Mutational analysis of an antibody Fv against a DUF952 domain-containing protein

The starting design was an antibody Fv set against a DUF952 domain-containing protein from Granulosicoccus. All structures were computer models, and the binding outcomes drawn from them were predictions rather than measurements.

Target sequence: MSEIARIFHIAQSADILPLDQGKDYRCASLDTEGFIHCCDQRQLSGVVSRYYNENDAVQLMIIEVDKIEAPLILENTVGGAELFPHIYGPINASCIIDVVPFGIHSDERMGLFE

Starting design: VH: QVQLLQSGAELVRPGASVTLSCKASGYDFAKSWSHWVKQTPVRGLDWIGAFHPKSEATASNQKVKGRAILTADKSSSTAYMELRSLTSEDSAVYYCTRLGNDPEKRVWGTGTTVTVSS VL: DVLMTQTPLSLPVSLGGQASISCRSSQSLLDYEGDNALEWYLQKPGQSPKLLIYKASDRFSGVPDRFSGSGSGTDFTLKISRVETEDLGVYYCFQNLHVPFTFGGGTKLEIK

Here is the predicted structure of the unmutated complex.
Amino acid sequence: MSEIARIFHIAQSADILPLDQGKDYRCASLDTEGFIHCCDQRQLSGVVSRYYNENDAVQLMIIEVDKIEAPLILENTVGGAELFPHIYGPINASCIIDVVPFGIHSDERMGLFE
Amino acid sequence: QVQLLQSGAELVRPGASVTLSCKASGYDFAKSWSHWVKQTPVRGLDWIGAFHPKSEATASNQKVKGRAILTADKSSSTAYMELRSLTSEDSAVYYCTRLGNDPEKRVWGTGTTVTVSS
Amino acid sequence: DVLMTQTPLSLPVSLGGQASISCRSSQSLLDYEGDNALEWYLQKPGQSPKLLIYKASDRFSGVPDRFSGSGSGTDFTLKISRVETEDLGVYYCFQNLHVPFTFGGGTKLEIK
Repeated sequence: MSEIARIFHIAQSADILPLDQGKDYRCASLDTEGFIHCCDQRQLSGVVSRYYNENDAVQLMIIEVDKIEAPLILENTVGGAELFPHIYGPINASCIIDVVPFGIHSDERMGLFE
Repeated sequence: QVQLLQSGAELVRPGASVTLSCKASGYDFAKSWSHWVKQTPVRGLDWIGAFHPKSEATASNQKVKGRAILTADKSSSTAYMELRSLTSEDSAVYYCTRLGNDPEKRVWGTGTTVTVSS
Repeated sequence: DVLMTQTPLSLPVSLGGQASISCRSSQSLLDYEGDNALEWYLQKPGQSPKLLIYKASDRFSGVPDRFSGSGSGTDFTLKISRVETEDLGVYYCFQNLHVPFTFGGGTKLEIK
């Protein structure tokens, strides 16, 4: 985690739009689970297969770890061995590097993280 | 000289589709949400939805889900709204607008009148 | 969806009089930063809507100080002192916190 500069969140468009109004990002998991689900670059392909289907239109949020204001915890909450970054609070707009299209051309999008 | 130039009036038949255009100038179109608002005498202003060209994010009112398709052409800085399966209830003035966080950067188009008539 | 209820629907007023328009939302419009995501627009006949007030109480540039907005949470008011002919038209409240964004039904300000 200390060597990871960027983490990623798969976001719904309706949750992104309030950023245009100067609001921090929030999604349903913050209310239901207390945190926002993220992944690092190596985990992204596995997360894509879980969230992607041919009718989903989602966006990938690219987050600068050093600028995250809420607590960031690397953990597994679903019984597996793999640890995922979880943000325990809203995602401050100042740590969001970009929001890009996701799911149709994932290999092209992976180049944006380098 | 920020402005939104909307396409001209449309007279269409029920069941047809129409595409409205909104050409932006004077700001970074690709990194800005373009919003669409419907106006009728009975219902007043109704927010339809918004599209962000760079992220391709789209959000829309459930009442128009599946009938209103929001897109953009980044190279021409033009937002589009396609309305499908038109009925007389779609007769309205349609505005495009930029409704971002900074009130000084907000702008409205002049509106496009759509008339759905047999 | 957040329901925005404006009252009255029609508001007759004498020139030089005072007008008061109410907007109630079905959910709080107070954001996490303590700002209310409530705006007021005026639409004059044949024109696009124009912003008057944002964040419930902040006047947009060039809007006369006889326009004032107040309220918080779910109850909001637009007040217009010394009504002039240029103030006539339809006033809309608008919330931009909850998606889908929603307008009130409008209040037509007209001369008695």

Residues were numbered sequentially along each chain, not by an antibody convention, and binder residues are marked heavy or light. The Fv sat over a helical stretch of the target, surrounding target L17 with heavy W33 and W47 and light V99 and F101. On one side, CDR-H2 reached the strand residues Q59, D98, V99 and P101 of the target. On the other, CDR-H3 hydrogen-bonded to target D20 and Q21, while CDR-L1 faced the charged loop bearing target K23, D24 and R26. Each variant was built on, and compared with, the best design so far, termed the working design.

1. The light Y32R variant was predicted to bind about as well as the starting design. The CDR-L1 tyrosine had lain against target R26 and hydrogen-bonded to it, whereas arginine brought a like charge near R26 and packed on target P90. The new packing may have offset the repulsion. The mutation was not kept.

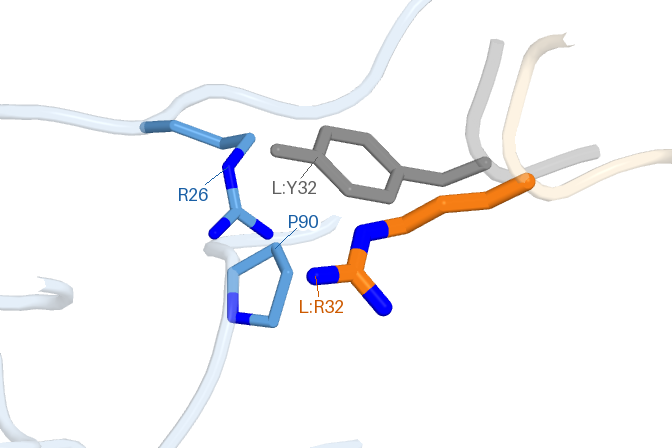
Light Y32R near target R26 and P90, with the old side chain in gray, the new one in orange and target residues in blue. Each close-up shows one of several predicted models, with close polar atoms joined by dashes; the text goes by what most predictions agree on, which may be fewer bonds.

2. When light L97G was introduced, the modelled complex was tighter. The CDR-L3 leucine had packed against target K23, which glycine only grazed, and packing was also lost between light D31 and target K23 and between light V99 and target A14. These losses did not explain the gain. The variant became the working design.

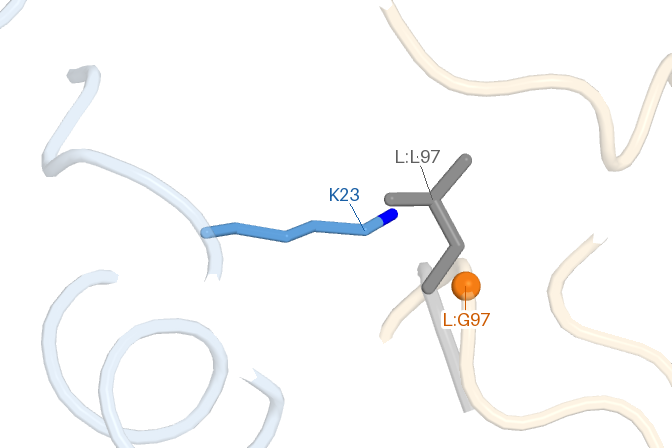
Light L97G beside target K23.

3. Introducing heavy L99F weakened predicted binding. Leucine in CDR-H3 had made a backbone hydrogen bond to target Q21, but phenylalanine was left at the fringe of target D20 and Q21. The larger, nonpolar ring perhaps held the loop away from this polar surface, and it was discarded.

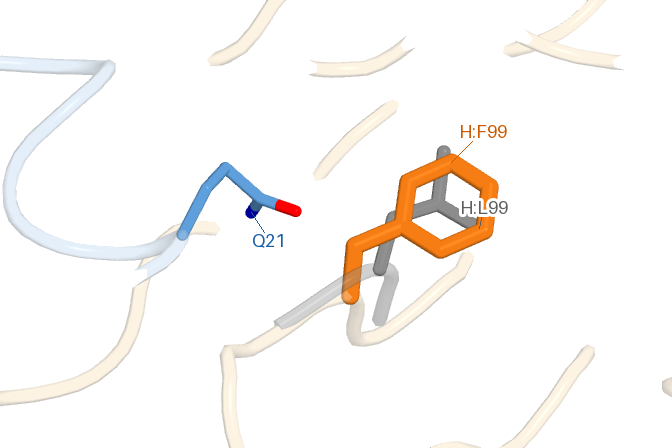
Heavy L99F beside target Q21.

4. The heavy W33Y/N101L variant was predicted to bind far more weakly than the working design. Tryptophan in CDR-H1 had covered target I16, L17 and D20, while asparagine in CDR-H3 had joined target D20 through a main-chain hydrogen bond and rested on target Q21 and G22. The variant could not be placed reliably, so its contacts were unknown. A smaller ring may have covered the helix poorly, although the leucine could also have been responsible. Neither mutation was retained.

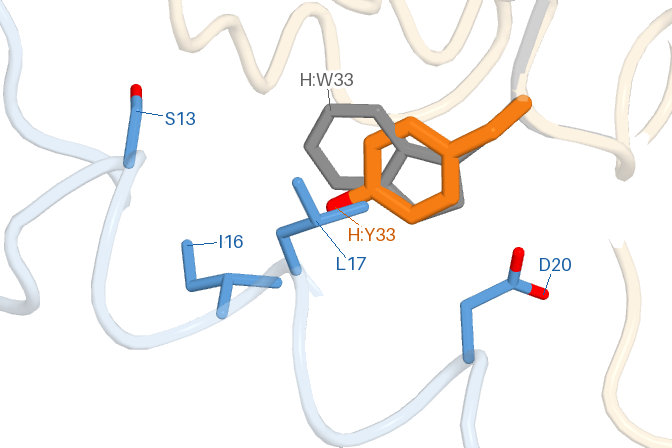
Heavy W33Y, with the variant laid onto the earlier pose, near target S13, I16, L17 and D20.

5. With heavy S55Y/L99H/N101K and light Y32D, the computed complex was tighter. In CDR-H2, tyrosine kept the serine's packing on target V99 and extended it to I16, while heavy E56 took over the backbone hydrogen bond to target Q59. Heavy H99 and K101 preserved their predecessors' contacts with target D20, Q21 and G22. Light D32 gave up the tyrosine's bond and scarcely reached target R26, though its charge was complementary. Heavy H35 and A59 closed onto target L17, and light N96 lost its packing on target Q21. Better burial of the hydrophobic helix face was a plausible cause, but no single mutation could be credited. All four were carried forward.

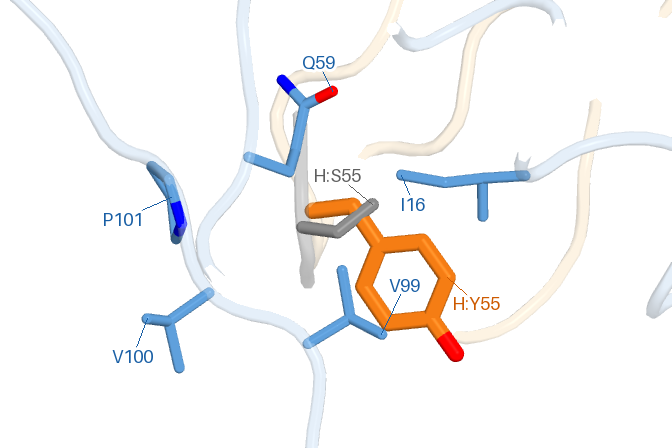
Heavy S55Y among target I16, Q59, V99 and P101.

6. Adding heavy K54F/K101A weakened predicted binding. Heavy K54 had formed a salt bridge with target D98 and a hydrogen bond to the backbone of target V99, whereas phenylalanine merely packed on target P101. Alanine kept the main-chain bond to target D20 but no longer reached G22, and heavy E56 lost its hold on target Q59 and P101. New bonds from heavy H99 to target Q21 and from light D31 to target K23 evidently did not compensate. Loss of the polar attachment to the strands was a likely contributor, and the pair was dropped.

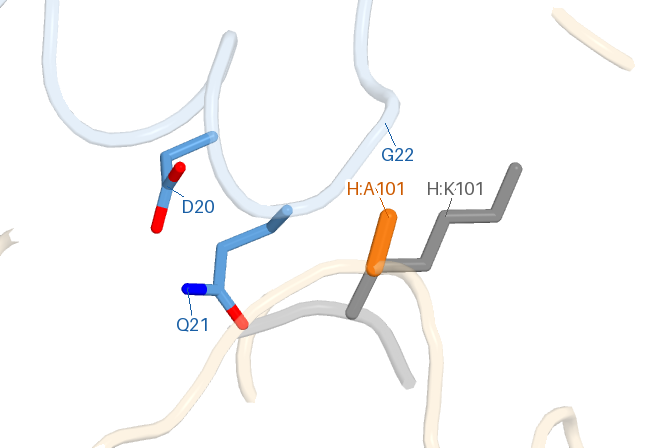
Heavy K101A beside target D20, Q21 and G22.

7. The heavy S34T variant and the working design were predicted to bind about equally. Neither side chain at this CDR-H1 position made lasting contact with the target, consistent with the added methyl group mattering little, although heavy H99 lost its backbone hydrogen bond to target Q21. Serine was retained.

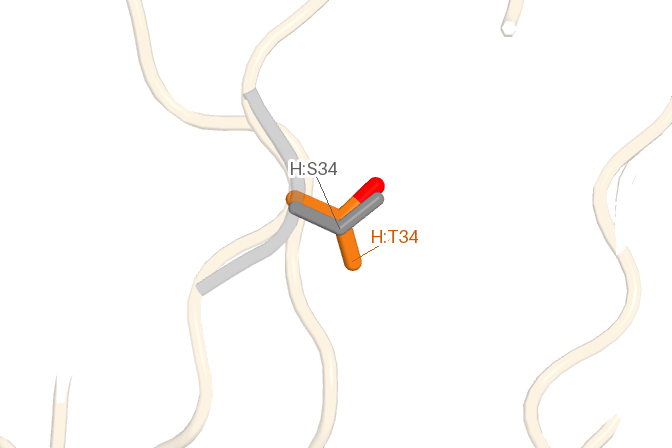
Heavy S34T, with no target residue close enough to be drawn.

8. When heavy W33N/Y55I was introduced, the modelled complex was far weaker. The two aromatic residues had together covered target I16, L17, D20 and V99. Without them the Fv adopted a different pose, with asparagine hydrogen-bonding to target Y52, G103, I104 and S106 and isoleucine lying against target V48, L60 and F102. Removing both rings probably undermined the original site, and the variant was set aside.

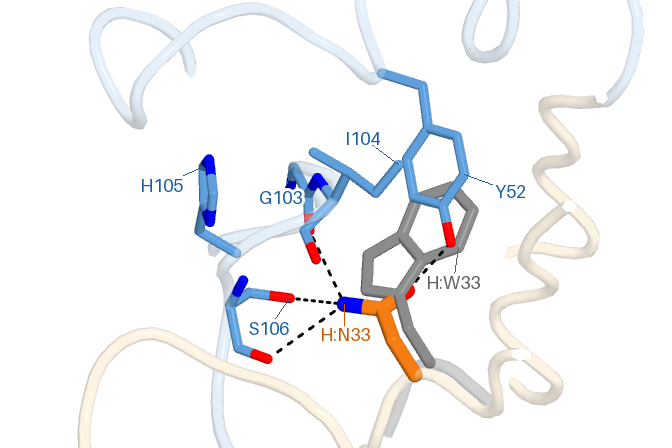
Heavy W33N, with the old binder laid onto the new pose, near target Y52, G103, I104 and S106.

9. Introducing heavy Y55F/T58I and light D31K/F101W reduced predicted binding. Heavy F55 still packed on target I16 and V99 and gained a backbone bond to Q59, while heavy I58, like threonine, only brushed target S13 and A14. Light K31 came against target K23, replacing an opposite charge with a like one. Light W101 kept the contacts with target L17 and Q21, but light V99 lost those with target L17 and P18, and the bond from heavy H99 to target Q21 passed from backbone to side chain. Repulsion or crowding by the larger ring could have accounted for the decline. None of the mutations was kept.

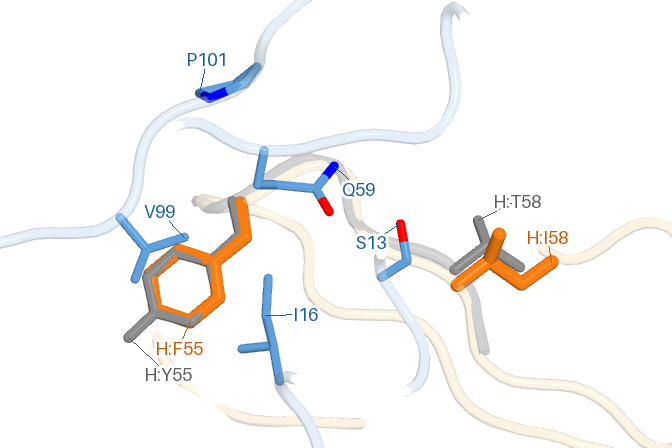
Heavy Y55F/T58I near target S13, I16, Q59 and V99.

10. The variant combining heavy A57V/G100Q with light D31G/D32R was predicted to bind far more weakly. Heavy A57 had fitted against target S13 and Q59, heavy G100 had bordered target D20 and Q21, and the light aspartates had lain just off target K23 and R26. No dependable pose emerged. Added bulk at two small positions and lost negative charge near a basic loop were both possible causes, and the working design stood.

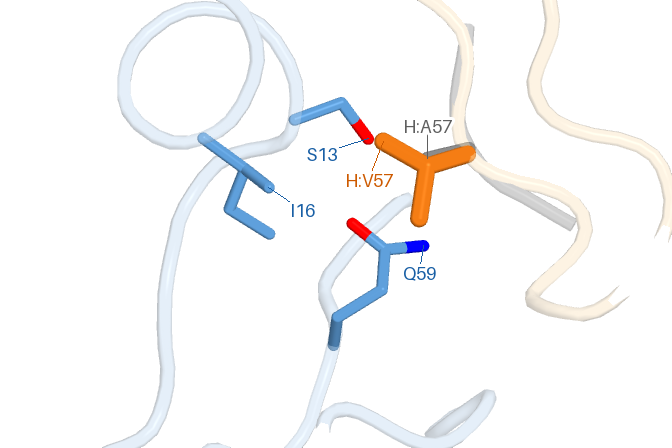
Heavy A57V, with the variant laid onto the earlier pose, near target S13, I16 and Q59.

11. With light F101Y, the computed complex was essentially no different in strength. The CDR-L3 ring stayed on target L17 but ceased to pack on Q21, and heavy H99 lost its backbone bond to target Q21. The preserved cover of L17 may have been what mattered most. Phenylalanine was retained.

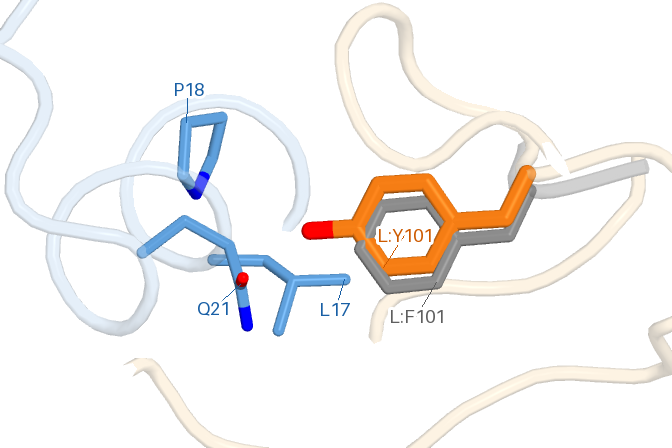
Light F101Y beside target L17, P18 and Q21.

12. Adding light E33H/G97L improved predicted binding. Glutamate had only skirted target G22 and, in the starting design, had sat near the like charge of target D24; histidine instead packed on D24 and hydrogen-bonded to it. The restored leucine exchanged glycine's backbone bond to target K23 for packing. Elsewhere, heavy A50 met target L17, heavy H99 added a hydrogen bond to target Q21, and light D31 packed on target K23. Because removing this leucine had earlier helped, histidine was the likelier source of the gain, though it was not tested alone. Both mutations entered the working design.

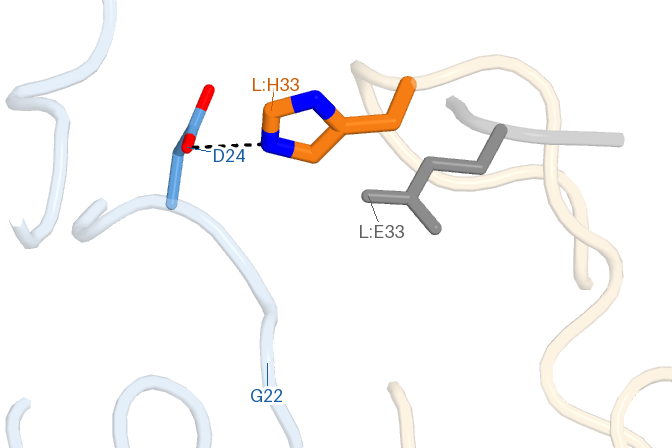
Light E33H beside target G22 and D24.

13. The variant with heavy A59I and light A37P was predicted to bind more weakly. Isoleucine in CDR-H2 added target S13 to the alanine's contacts with A14 and L17, and proline in CDR-L1 moved into contact with target K23. However, packing was lost between heavy A50 and target L17, light D32 and target P90, and light N96 and target Q21. The added bulk may have displaced these neighbours, and both alanines were kept.

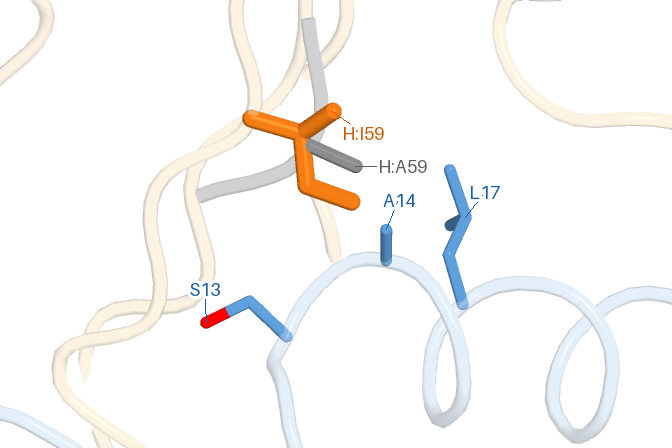
Heavy A59I beside target S13, A14 and L17.

14. When heavy W33F/A57Q was introduced, the modelled complex was far weaker. Tryptophan had packed on target I16, L17 and D20, and alanine on target S13 and Q59, but neither replacement held a consistent contact. The pose shifted, separating heavy Y55 from target I16 and heavy E56 from target Q59 and P101. A ring too small for the helix, a glutamine too large for its niche, or both could have been responsible. The variant was discarded.

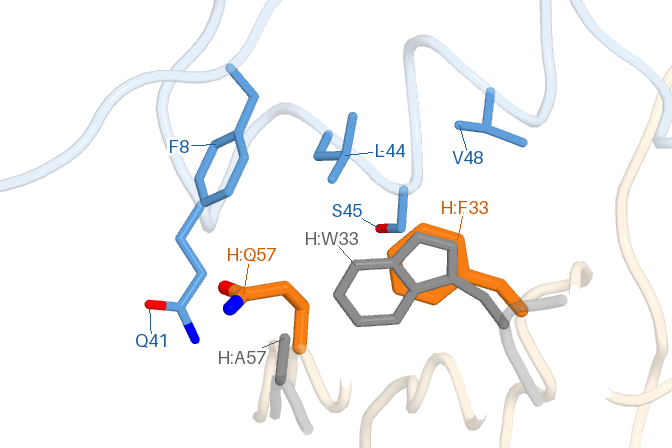
Heavy W33F/A57Q, with the old binder laid onto the new pose, near target F8, Q41, L44, S45 and V48.

15. Introducing light F101P weakened predicted binding. Proline did not maintain the phenylalanine's contacts with target L17 and Q21, and heavy W33, A50 and A57 lost packing on target I16, L17 and S13, respectively. Since tyrosine had been tolerated here, an aromatic ring appeared to help seat the helix. The mutation was not adopted.

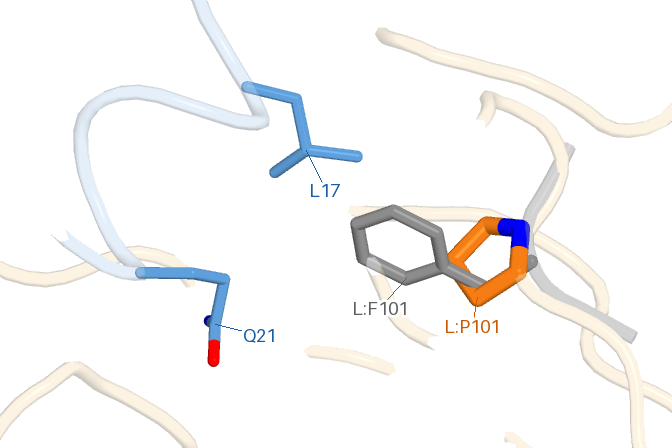
Light F101P near target L17 and Q21.

16. The heavy Y55S/K101P variant was predicted to bind more weakly than the working design. Serine kept the contacts with target Q59 and V99 but did not reach I16. Proline, which has no backbone amide hydrogen, lost the main-chain bond to target D20 and the packing on Q21 and G22, and simply rested on D20. Heavy A59 also left target L17. Either mutation could have contributed, and neither was kept.

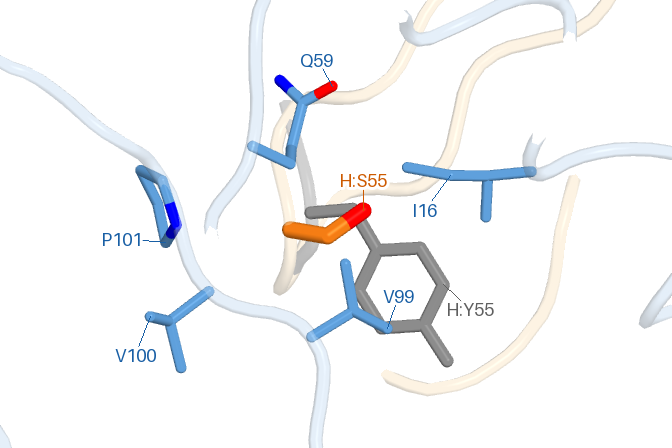
Heavy Y55S among target I16, Q59, V99 and P101.

The best design overall was variant 12, which differed from the start by heavy S55Y/L99H/N101K and light Y32D/E33H, with light L97 restored. It was predicted to bind far better than the starting design, through a confidently modelled interface.

Final design: VH: QVQLLQSGAELVRPGASVTLSCKASGYDFAKSWSHWVKQTPVRGLDWIGAFHPKYEATASNQKVKGRAILTADKSSSTAYMELRSLTSEDSAVYYCTRHGKDPEKRVWGTGTTVTVSS VL: DVLMTQTPLSLPVSLGGQASISCRSSQSLLDDHGDNALEWYLQKPGQSPKLLIYKASDRFSGVPDRFSGSGSGTDFTLKISRVETEDLGVYYCFQNLHVPFTFGGGTKLEIK

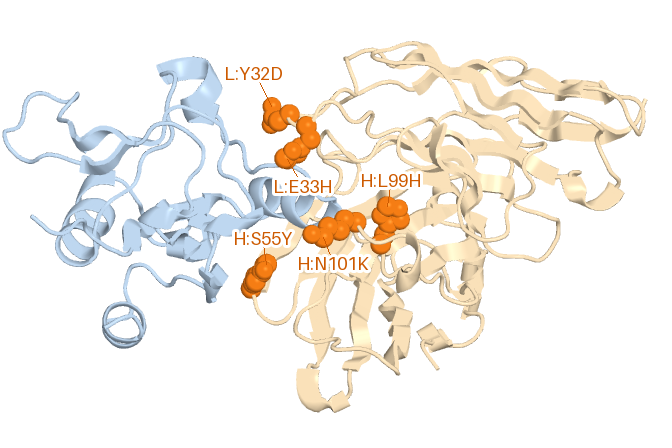
The whole final complex, with the target in pale blue, the binder in pale orange and the side chains differing from the start as orange spheres.

Taken together, the predictions favored aromatic cover of target I16 and L17, supplied by heavy W33, heavy Y55 and phenylalanine or tyrosine at light 101, with small residues at heavy 57 and 59. Every variant lacking heavy W33 fared far worse, although each carried a second mutation. Around this core, the favored partners were polar: heavy K54 for target D98, heavy H99 for target Q21, and a backbone at heavy 101 able to hydrogen-bond to target D20. At the charged loop, the best model paired light D31 and D32 with target K23 and R26 in salt bridges, and light H33 with target D24, although arginine at light 32 had been tolerated on its own. The predictions argued against phenylalanine at heavy 99 and proline at light 101 and, less certainly because the mutations came in groups, against proline at heavy 101, bulk at heavy 57 or 59, and positive charge at light 31.